# Side-chain replacements in a minibinder against StAR-related lipid transfer protein 13

The target is the Rho-GAP domain of human StAR-related lipid transfer protein 13. The binding site is a mostly helical surface where leucine, isoleucine and alanine side chains lie among polar and charged ones.

Target sequence: VPLIVHVQRTGQPLPQSIQQALRYLRSNCLDQVGLFRKSGVKSRIHALRQMNENFPENVNYEDQSAYDVADMVKQFFRDLPEPLFTNKLSETFLHIYQYVSKEQRLQAVQAAILLLADENREVLQTLLCFLNDVVNLVEENQMTPMNLAVCLAPSLFHLNLLKKESSPRVIQKKYATGKPDQKDLNENLAAAQGLAHMIMECDRLF

Starting binder sequence: MADAVFVMLFRQVVAELKEAISDGTPAERASIARRLSYFIDFLKRHGDSPLFRRLIETLERLIARL

In silico complex, binder last:
């Protein structure tokens, strides 16, 4: 479901379940070692998502594993019809972190953020400010900006979901060699570096 | 290199603006007009380069058609 549809239904771009998940994590889980890096349990995450769909007004995360809730949040962004940074602007965001000097990156990314659709910009602000709170407790949770970015950038940019243009035989040969495409590695690095930068600079982006 | 980003952003804005003028709902037109105003104000705040001046002039002309 696109973010604009959530806005149309409720006035908010994030469903209540995701808003409350971020509040729960912020209030109870910022000290958890490896938050967003350690995996939750797939069956529990599936059950949690189904419960939230069936009872959207009565979401309760008490006694839920922090890692299950964090994985659910990542899955929400992965399952959006397009990346949080949008299909139209994702290339520009990646270009900034591949080719623009460090001194000019803030100005460039500020401009790109202003051009996001309102719902995407609102969600990005909410998420980056939350992730900055996680980083502020790095001595307890061990999650640097780059560690968080490596864990989250694939969900926010949909990096691996865009490879369907290759034929099945070409895909099988790449798996047989075990060597990923160099363009994909460069884009993955730019996405992680970009997200890490945006987490650190969140107060200056909005 | 940063100039290239601003040209990329400008081209994206122009394409979106043309779609809104042609087929946009009132809400879509309002959204792009608001975001375009932010972008124009940003360009004005970050200097008076010949590139930024040309981008601003073009964008202001197009927004007037909404």
């Amino acid at each position: 479901v696109p973010l604009i549809v959530h806005v149309q239904r409720t006035g908010q771009p994030l469903p209540q379940s995701i808003q409350q998940a971020l509040r729960y994590l912020r209030s109870n889980c910022l000290d958890q070692v490896g938050l967003f890096r350690k995996s939750g349990v797939k069956s529990r995450i599936h059950a949690l998502r189904q419960m939230n769909e069936n009872f959207p007004e009565n979401v309760n995360y008490e006694d839920q594993s922090a890692y299950d809730v964090a994985d659910m949040v990542k899955q929400f962004f992965r399952d959006l019809p397009e990346p949080l940074f949008t299909n139209k602007l994702s290339e520009t965001f990646l270009h900034i972190y591949q080719y623009v000097s460090k001194e000019q990156r803030l100005q460039a990314v500020q401009a790109a953020i202003l051009l996001l659709a309102d719902e995407n910009r609102e969600v990005l602000q909410t998420l980056l400010c939350f992730l900055n709170d996680v980083v502020n407790l790095v001595e307890e949770n061990q999650m640097t900006p780059m560690n968080l970015a490596v864990c989250l950038a694939p969900s926010l940019f949909h990096l691996n979901l865009l490879k369907k243009e290759s034929s099945p035989r070409v895909i099988q040969k790449k798996y047989a060699t075990g060597k990923p495409d160099q363009k994909d590695l460069n884009e993955n690095l730019a996405a992680a570096q970009g997200l890490a930068h945006m987490i650190m600079e969140c107060d200056r982006l909005f | 290199m940063a100039d290239a980003v601003f040209v990329m952003l400008f081209r994206q804005v122009v394409a979106e603006l043309k779609e809104a003028i042609s087929d946009g709902t009132p809400a879509e037109r309002a959204s792009i007009a608001r975001r375009l105003s932010y972008f124009i104000d940003f360009l004005k705040r970050h200097g008076d380069s010949p590139l930024f001046r040309r981008l601003i002039e073009t964008l202001e002309r197009l927004i007037a058609r909404l």

The 66-residue binder meets this site with helices 1 and 2. Residues numbered 88 or higher belong to the target. Each variant is built on the incumbent, the best design so far, and compared with it. All structures and changes in binding are computed predictions, unconfirmed by measurement.

## p.Phe42Trp

Binder Phe42, in helix 2, rests against target Gln107, Gln110, Ala111 and Leu114. According to the structural model, replacing it with tryptophan decreases binding. Trp42 loses Gln110, while binder Phe6 and Leu9 lose Ala111, suggesting that the larger ring disturbs neighbouring packing. Phe42 stays.

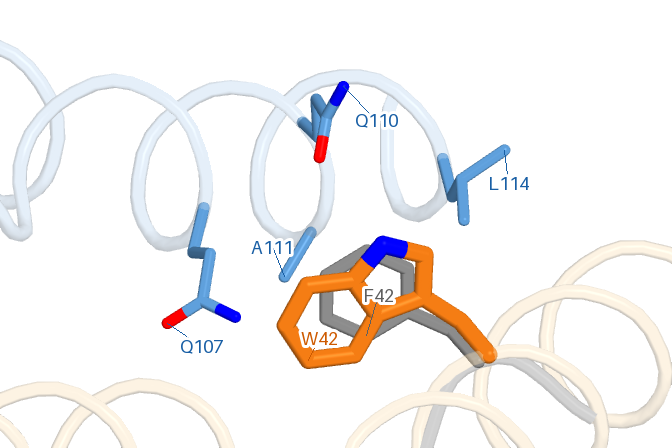
Close-up of p.Phe42Trp, with the old side chain gray, the new one orange, and target Gln107, Gln110, Ala111 and Leu114 blue. Throughout, dashed lines are the polar contacts of just the one model drawn; only those that persist from model to model count as bonds in the text.

## p.Met8Gln, p.Arg35Asn and p.Phe42Ser

Binder Met8, in helix 1, touches target Thr92 and His95. In helix 2, Arg35 hydrogen-bonds to the Leu115 backbone and touches Ala117, while Phe42 covers the patch around Ala111. If the binder undergoes these replacements, the complex is predicted to form less readily, so they are dropped.

The binder shifts: Gln8 has no lasting contact, Asn35 meets target Arg121, and Ser42 hydrogen-bonds to Gln110. Reduced nonpolar packing is a plausible cause.

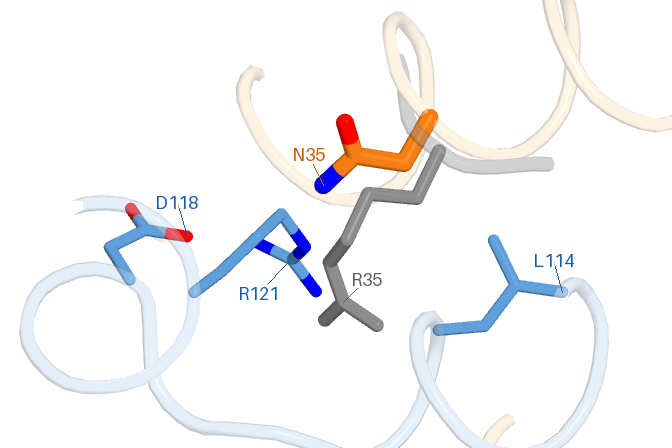
The p.Arg35Asn replacement near target Leu114, Asp118 and Arg121, with the old binder superimposed on the new pose.

## p.Met1Ser, p.Phe6Leu, p.Tyr38Arg and p.Phe42Trp

The binder's terminal Met1 grazes target Tyr99 and Val100, Phe6 in helix 1 touches Gln107 and Ala111, and Tyr38 and Phe42 in helix 2 share Leu114. Carrying these replacements, the binder is predicted to bind much like the incumbent, which stays.

Arg38 forms a salt bridge with target Asp118 but approaches the positive Arg121. Ser1 and Leu6 make only faint contact, and Trp42 loses Gln110. Gains and losses may cancel.

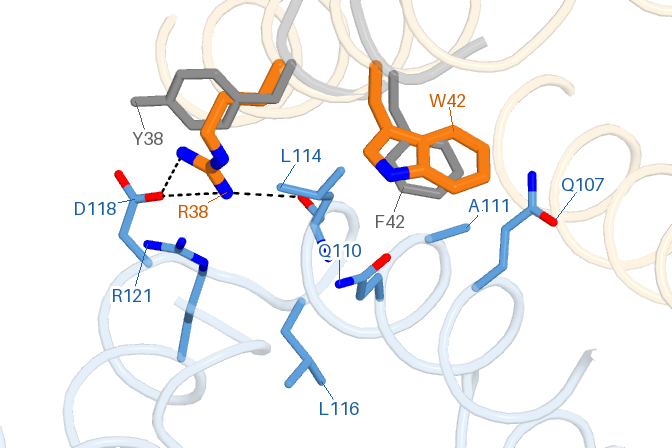
The p.Phe42Trp and p.Tyr38Arg replacements with target Gln107, Ala111, Leu114, Asp118 and Arg121.

## p.Phe6Ser, p.Leu9His, p.Gln12Asn and p.Phe42Ile

In binder helix 1, Leu9 nestles among target Thr92, Ala111, Ala112 and Leu115, and Gln12 touches Lys88. Phe6 and Phe42 both reach Gln107 and Ala111. According to the model, these replacements greatly decrease binding, and none is kept.

The binder can no longer be placed reliably. Removing aromatic rings and introducing polar groups probably spoils the hydrophobic centre, though no single replacement can be blamed.

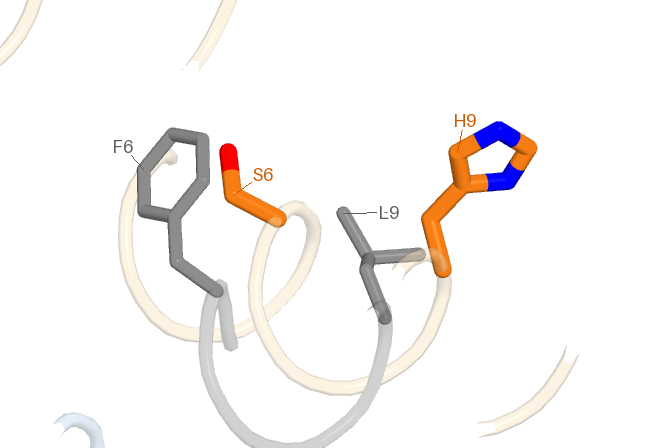
The p.Leu9His and p.Phe6Ser replacements, with the old binder superimposed on the new pose and no target residue near enough to draw.

## p.Val13Ala

Binder Val13, in helix 1, lies against target Leu115. If it becomes alanine, the complex is predicted to form far more readily, and this variant becomes the incumbent.

Ala13 only brushes Leu115. Elsewhere, binder Met8 reaches target Glu91, Gln12 reaches Leu89 and Ser31 hydrogen-bonds to Asp118, although Tyr38 loses Leu114. The smaller side chain may let the binder settle more comfortably, and alanine also suits a helix better than β-branched valine.

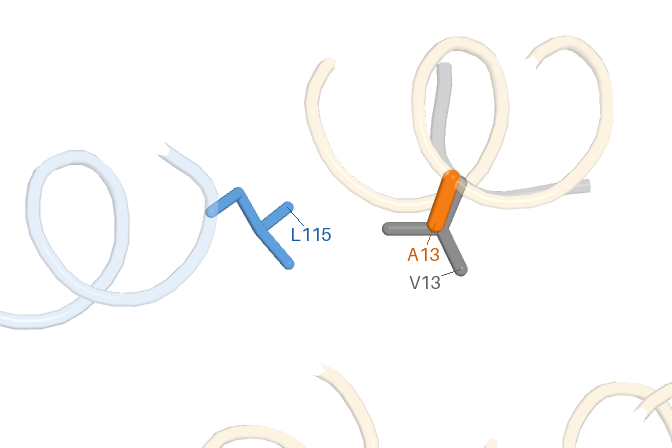
The p.Val13Ala replacement beside target Leu115.

## p.Phe42Trp with Ala13 present

Binder Phe42 still touches target Gln107, Gln110, Ala111 and Leu114. Carrying tryptophan here, the binder is predicted to bind worse than the incumbent, so Phe42 remains.

Trp42 keeps those partners and adds a hydrogen bond to Gln110, but binder Gln12 loses target Leu89 and Ser31 loses Asp118. The local gain may cost fit elsewhere.

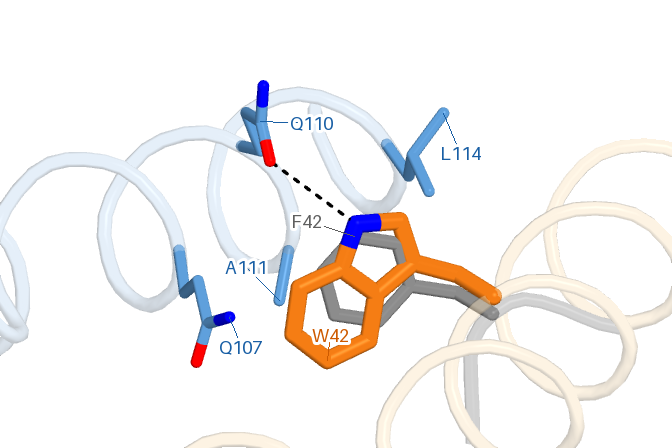
The p.Phe42Trp replacement among target Gln107, Gln110, Ala111 and Leu114.

## p.Ala2His, p.Glu19Asp, p.Arg34Asn and p.Arg35His

In binder helix 1, Ala2 touches target Gln104 and Glu19 pairs with Lys88. In helix 2, Arg34 and Arg35 form salt bridges with Asp118. According to the model, these replacements sharply decrease binding, and the incumbent stands.

His2 skims Gln104, Asp19 retains its salt bridge, and His35 preserves the bond to the Leu115 backbone. Asn34 offers Asp118 only a hydrogen bond, so lost charge pairing there probably contributes.

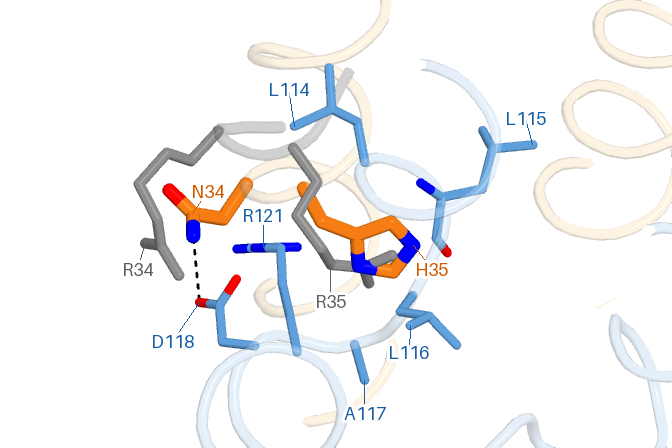
The p.Arg35His and p.Arg34Asn replacements with target Leu115, Leu116, Ala117 and Asp118.

## p.Val5Ile, p.Leu36Ala, p.Phe42Trp and p.His46Asn

Binder Val5, in helix 1, touches target Ile96. Along helix 2, Leu36 grazes Leu115, Phe42 covers the Ala111 patch and His46 meets Gln107. If the binder undergoes these replacements, the complex is expected to form slightly more readily, and all are carried forward.

Ile5 spans target Ile96, Val100 and Ala108, Trp42 loses Gln110, and Ala36 and Asn46 make marginal contact. Isoleucine's longer reach may offset a tryptophan that was unfavorable alone, but its effect is not isolated.

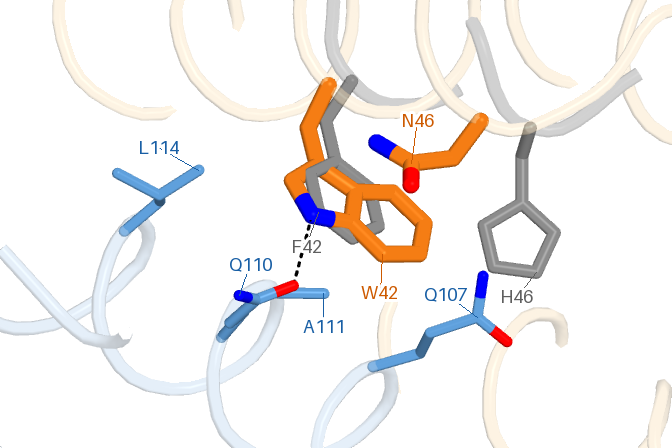
The p.Phe42Trp and p.His46Asn replacements with target Gln107, Gln110, Ala111 and Leu114.

## p.Met8Ser, p.Arg35Leu and p.Phe39Thr

Binder Met8 touches target Thr92 and His95, Arg35 bonds to the Leu115 backbone, and Phe39 in helix 2 covers Ala111 and Leu115. Carrying these replacements, the binder is predicted to bind far worse than the incumbent, which is retained.

No dependable bound arrangement emerges. Serine and threonine presumably bury too little surface, and a leucine side chain cannot supply arginine's hydrogen bond.

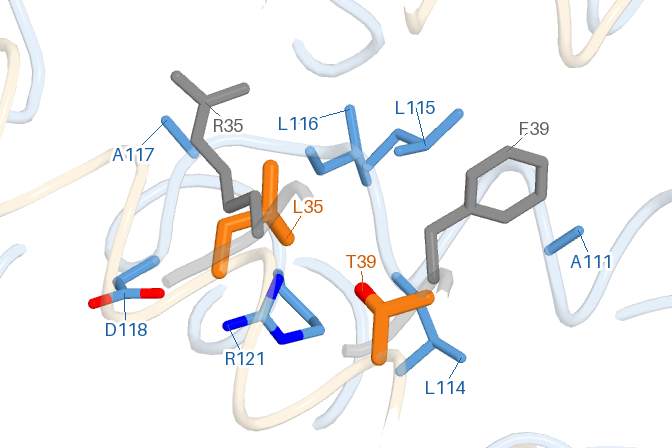
The p.Arg35Leu and p.Phe39Thr replacements with target Ala111, Leu115, Ala117 and Asp118.

## p.Ala2Asn, p.Arg34Gln, p.Arg35Leu and p.Trp42Asn

Binder Ala2 now just brushes target Gln104. Arg34 pairs with Asp118, Arg35 holds Leu115 and Ala117, and Trp42 covers Gln107, Ala111 and Leu114. According to the model, these replacements greatly decrease binding, and they are discarded.

The binder's position is too uncertain to assign contacts. Losing both positive charges and the ring probably deprives helix 2 of its anchors.

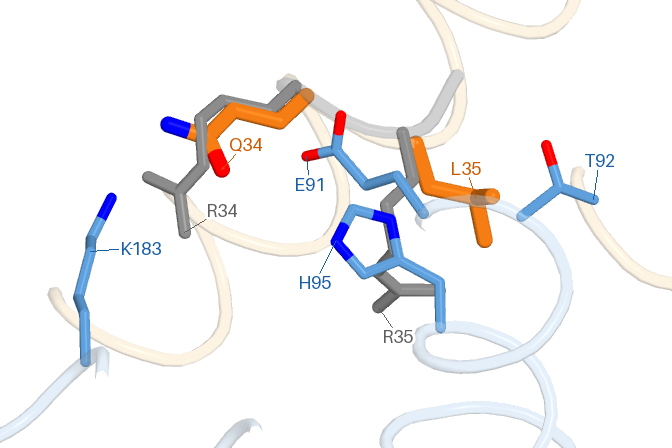
The p.Arg35Leu and p.Arg34Gln replacements near target Glu91, Thr92, His95 and Lys183, with the old binder superimposed on the new pose.

## p.Met1Ser, p.Met8Arg and p.Gln12Leu

Binder Met1 has no persistent partner, Met8 lies against target Thr92 and His95, and Gln12 hydrogen-bonds to Thr92. If the binder undergoes these replacements, the complex is predicted to form more readily, making this variant the incumbent.

Arg8 forms a salt bridge with target Glu91 and hydrogen-bonds to Thr92, while binder Ile5 gains His95. Ser1 and Leu12 touch the target only lightly. The new charge pair is a likely contributor, although the replacements are tested only together.

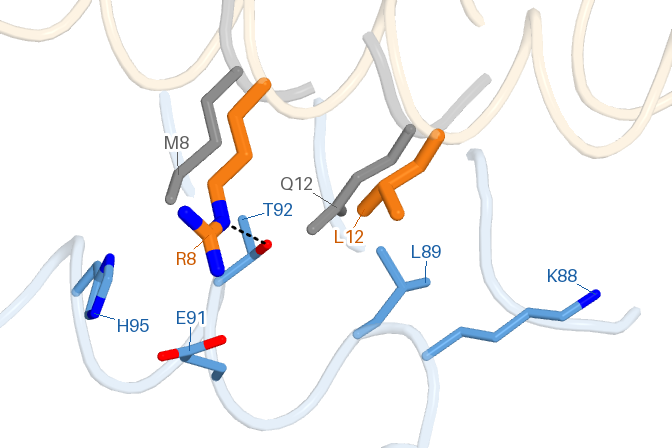
The p.Met8Arg and p.Gln12Leu replacements with target Lys88, Leu89, Glu91, Thr92 and His95.

## p.Ala2Leu, p.Ser22Arg, p.Phe52Tyr and p.Glu57Ser

Binder Ala2 touches target Gln104, whereas Ser22 in helix 1 and Phe52 and Glu57 in helix 3 lack stable target contacts. Carrying these replacements, the binder is expected to bind about as well as the incumbent, which stays.

The latter three positions remain unengaged. Leu2 extends to target Gln107 and Ala108, but Ile5 loses Ala108 and Arg8 loses its Thr92 hydrogen bond, suggesting an even trade.

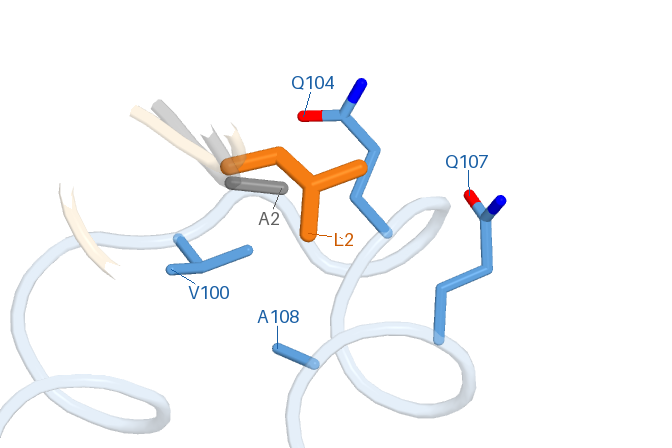
The p.Ala2Leu replacement with target Val100, Gln104, Gln107 and Ala108.

## p.Ala2Leu, p.Ala4Glu, p.Tyr38Arg and p.Trp42Phe

Binder Ala2 meets target Gln104, Ala4 in helix 1 has no regular partner, Tyr38 touches Leu114 and Arg121, and Trp42 covers the Ala111 patch. According to the model, these replacements leave binding essentially unaffected, and none is adopted.

Leu2 again gains Ala108 as Ile5 loses it, Glu4 stays free, and Phe42 regains Gln110. Arg38 pairs with target Asp118, but repulsion from Arg121 may offset the benefit.

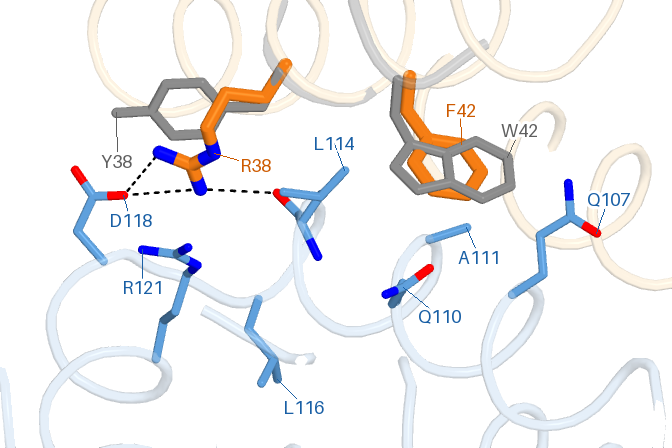
The p.Trp42Phe and p.Tyr38Arg replacements with target Gln110, Ala111, Leu114, Asp118 and Arg121.

## p.Phe10Met

Binder Phe10, in helix 1, makes no sustained target contact. If it becomes methionine, the complex is predicted to form about as readily, and Phe10 is kept. Met10 does not engage the target either, which probably explains the tolerance.

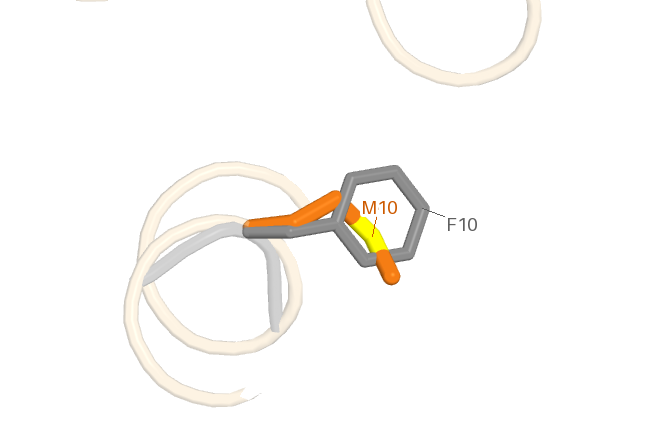
The p.Phe10Met replacement, with no target residue near enough to draw.

## p.Ala2Leu, p.Pro26Asp, p.Tyr38Arg and p.Trp42Phe

Binder Pro26, in helix 2, lacks a lasting target contact, while Ala2 touches target Gln104, and Tyr38 and Trp42 share Leu114. Carrying these replacements, the binder is predicted to bind much like the incumbent, which remains.

Asp26 finds no partner, Leu2 reaches Gln107 and Ala108, and Phe42 recovers Gln110. Arg38 again lies near both Asp118 and Arg121. These rearrangements apparently bring no net advantage.

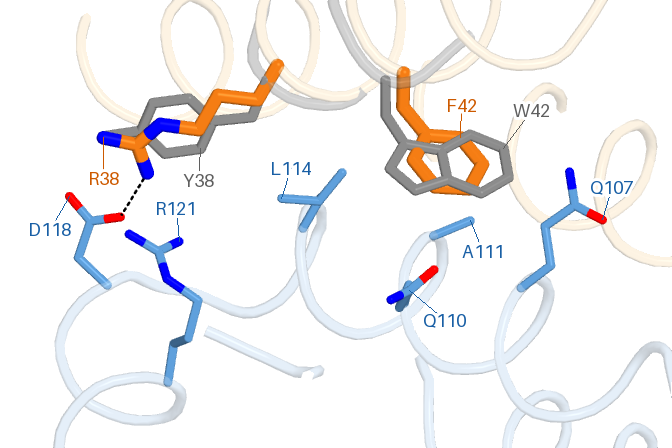
The p.Trp42Phe and p.Tyr38Arg replacements beside target Gln107, Gln110, Leu114, Asp118 and Arg121.

## The final design and what the target favors

The best design carries p.Met1Ser, p.Val5Ile, p.Met8Arg, p.Gln12Leu, p.Val13Ala, p.Leu36Ala, p.Phe42Trp and p.His46Asn. Its interface is modelled with confidence, and it is predicted to bind far better than the start.

Final binder sequence: SADAIFVRLFRLAVAELKEAISDGTPAERASIARRASYFIDWLKRNGDSPLFRRLIETLERLIARL

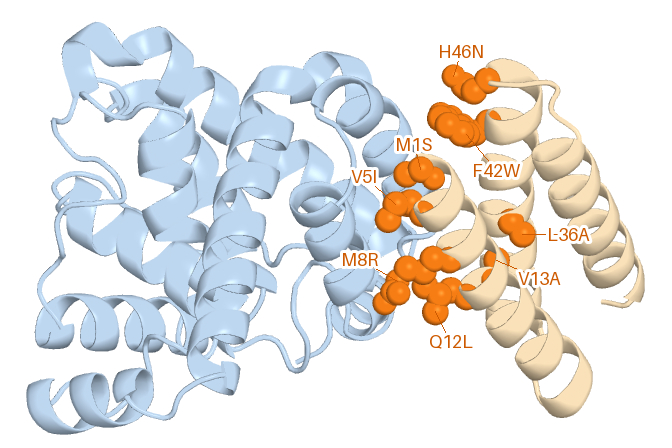
The final complex, with the target pale blue, the binder pale orange and side chains that differ from the start as orange spheres.

The predictions favor a hydrophobic centre in which binder Phe6, Leu9, Phe39 and an aromatic residue at position 42 surround target Ala111 and extend to Leu114 and Leu115. Tryptophan at 42 is tolerated in combination, but phenylalanine does better in direct comparisons. Beside Leu115, binder position 13 favors a small residue, with alanine giving the only improvement traced to a single replacement.

Around this centre, the models favor binder Ile5 against target Ile96 and Val100, Arg8 opposite Glu91, Arg34 opposite Asp118, and Arg35 at the Leu115 backbone, although this evidence comes from grouped replacements. They show little return from combinations that enlarge position 2 or put arginine at 38. They argue against exchanging the central hydrophobic side chains for small or polar ones, and against removing the arginines at 34 and 35.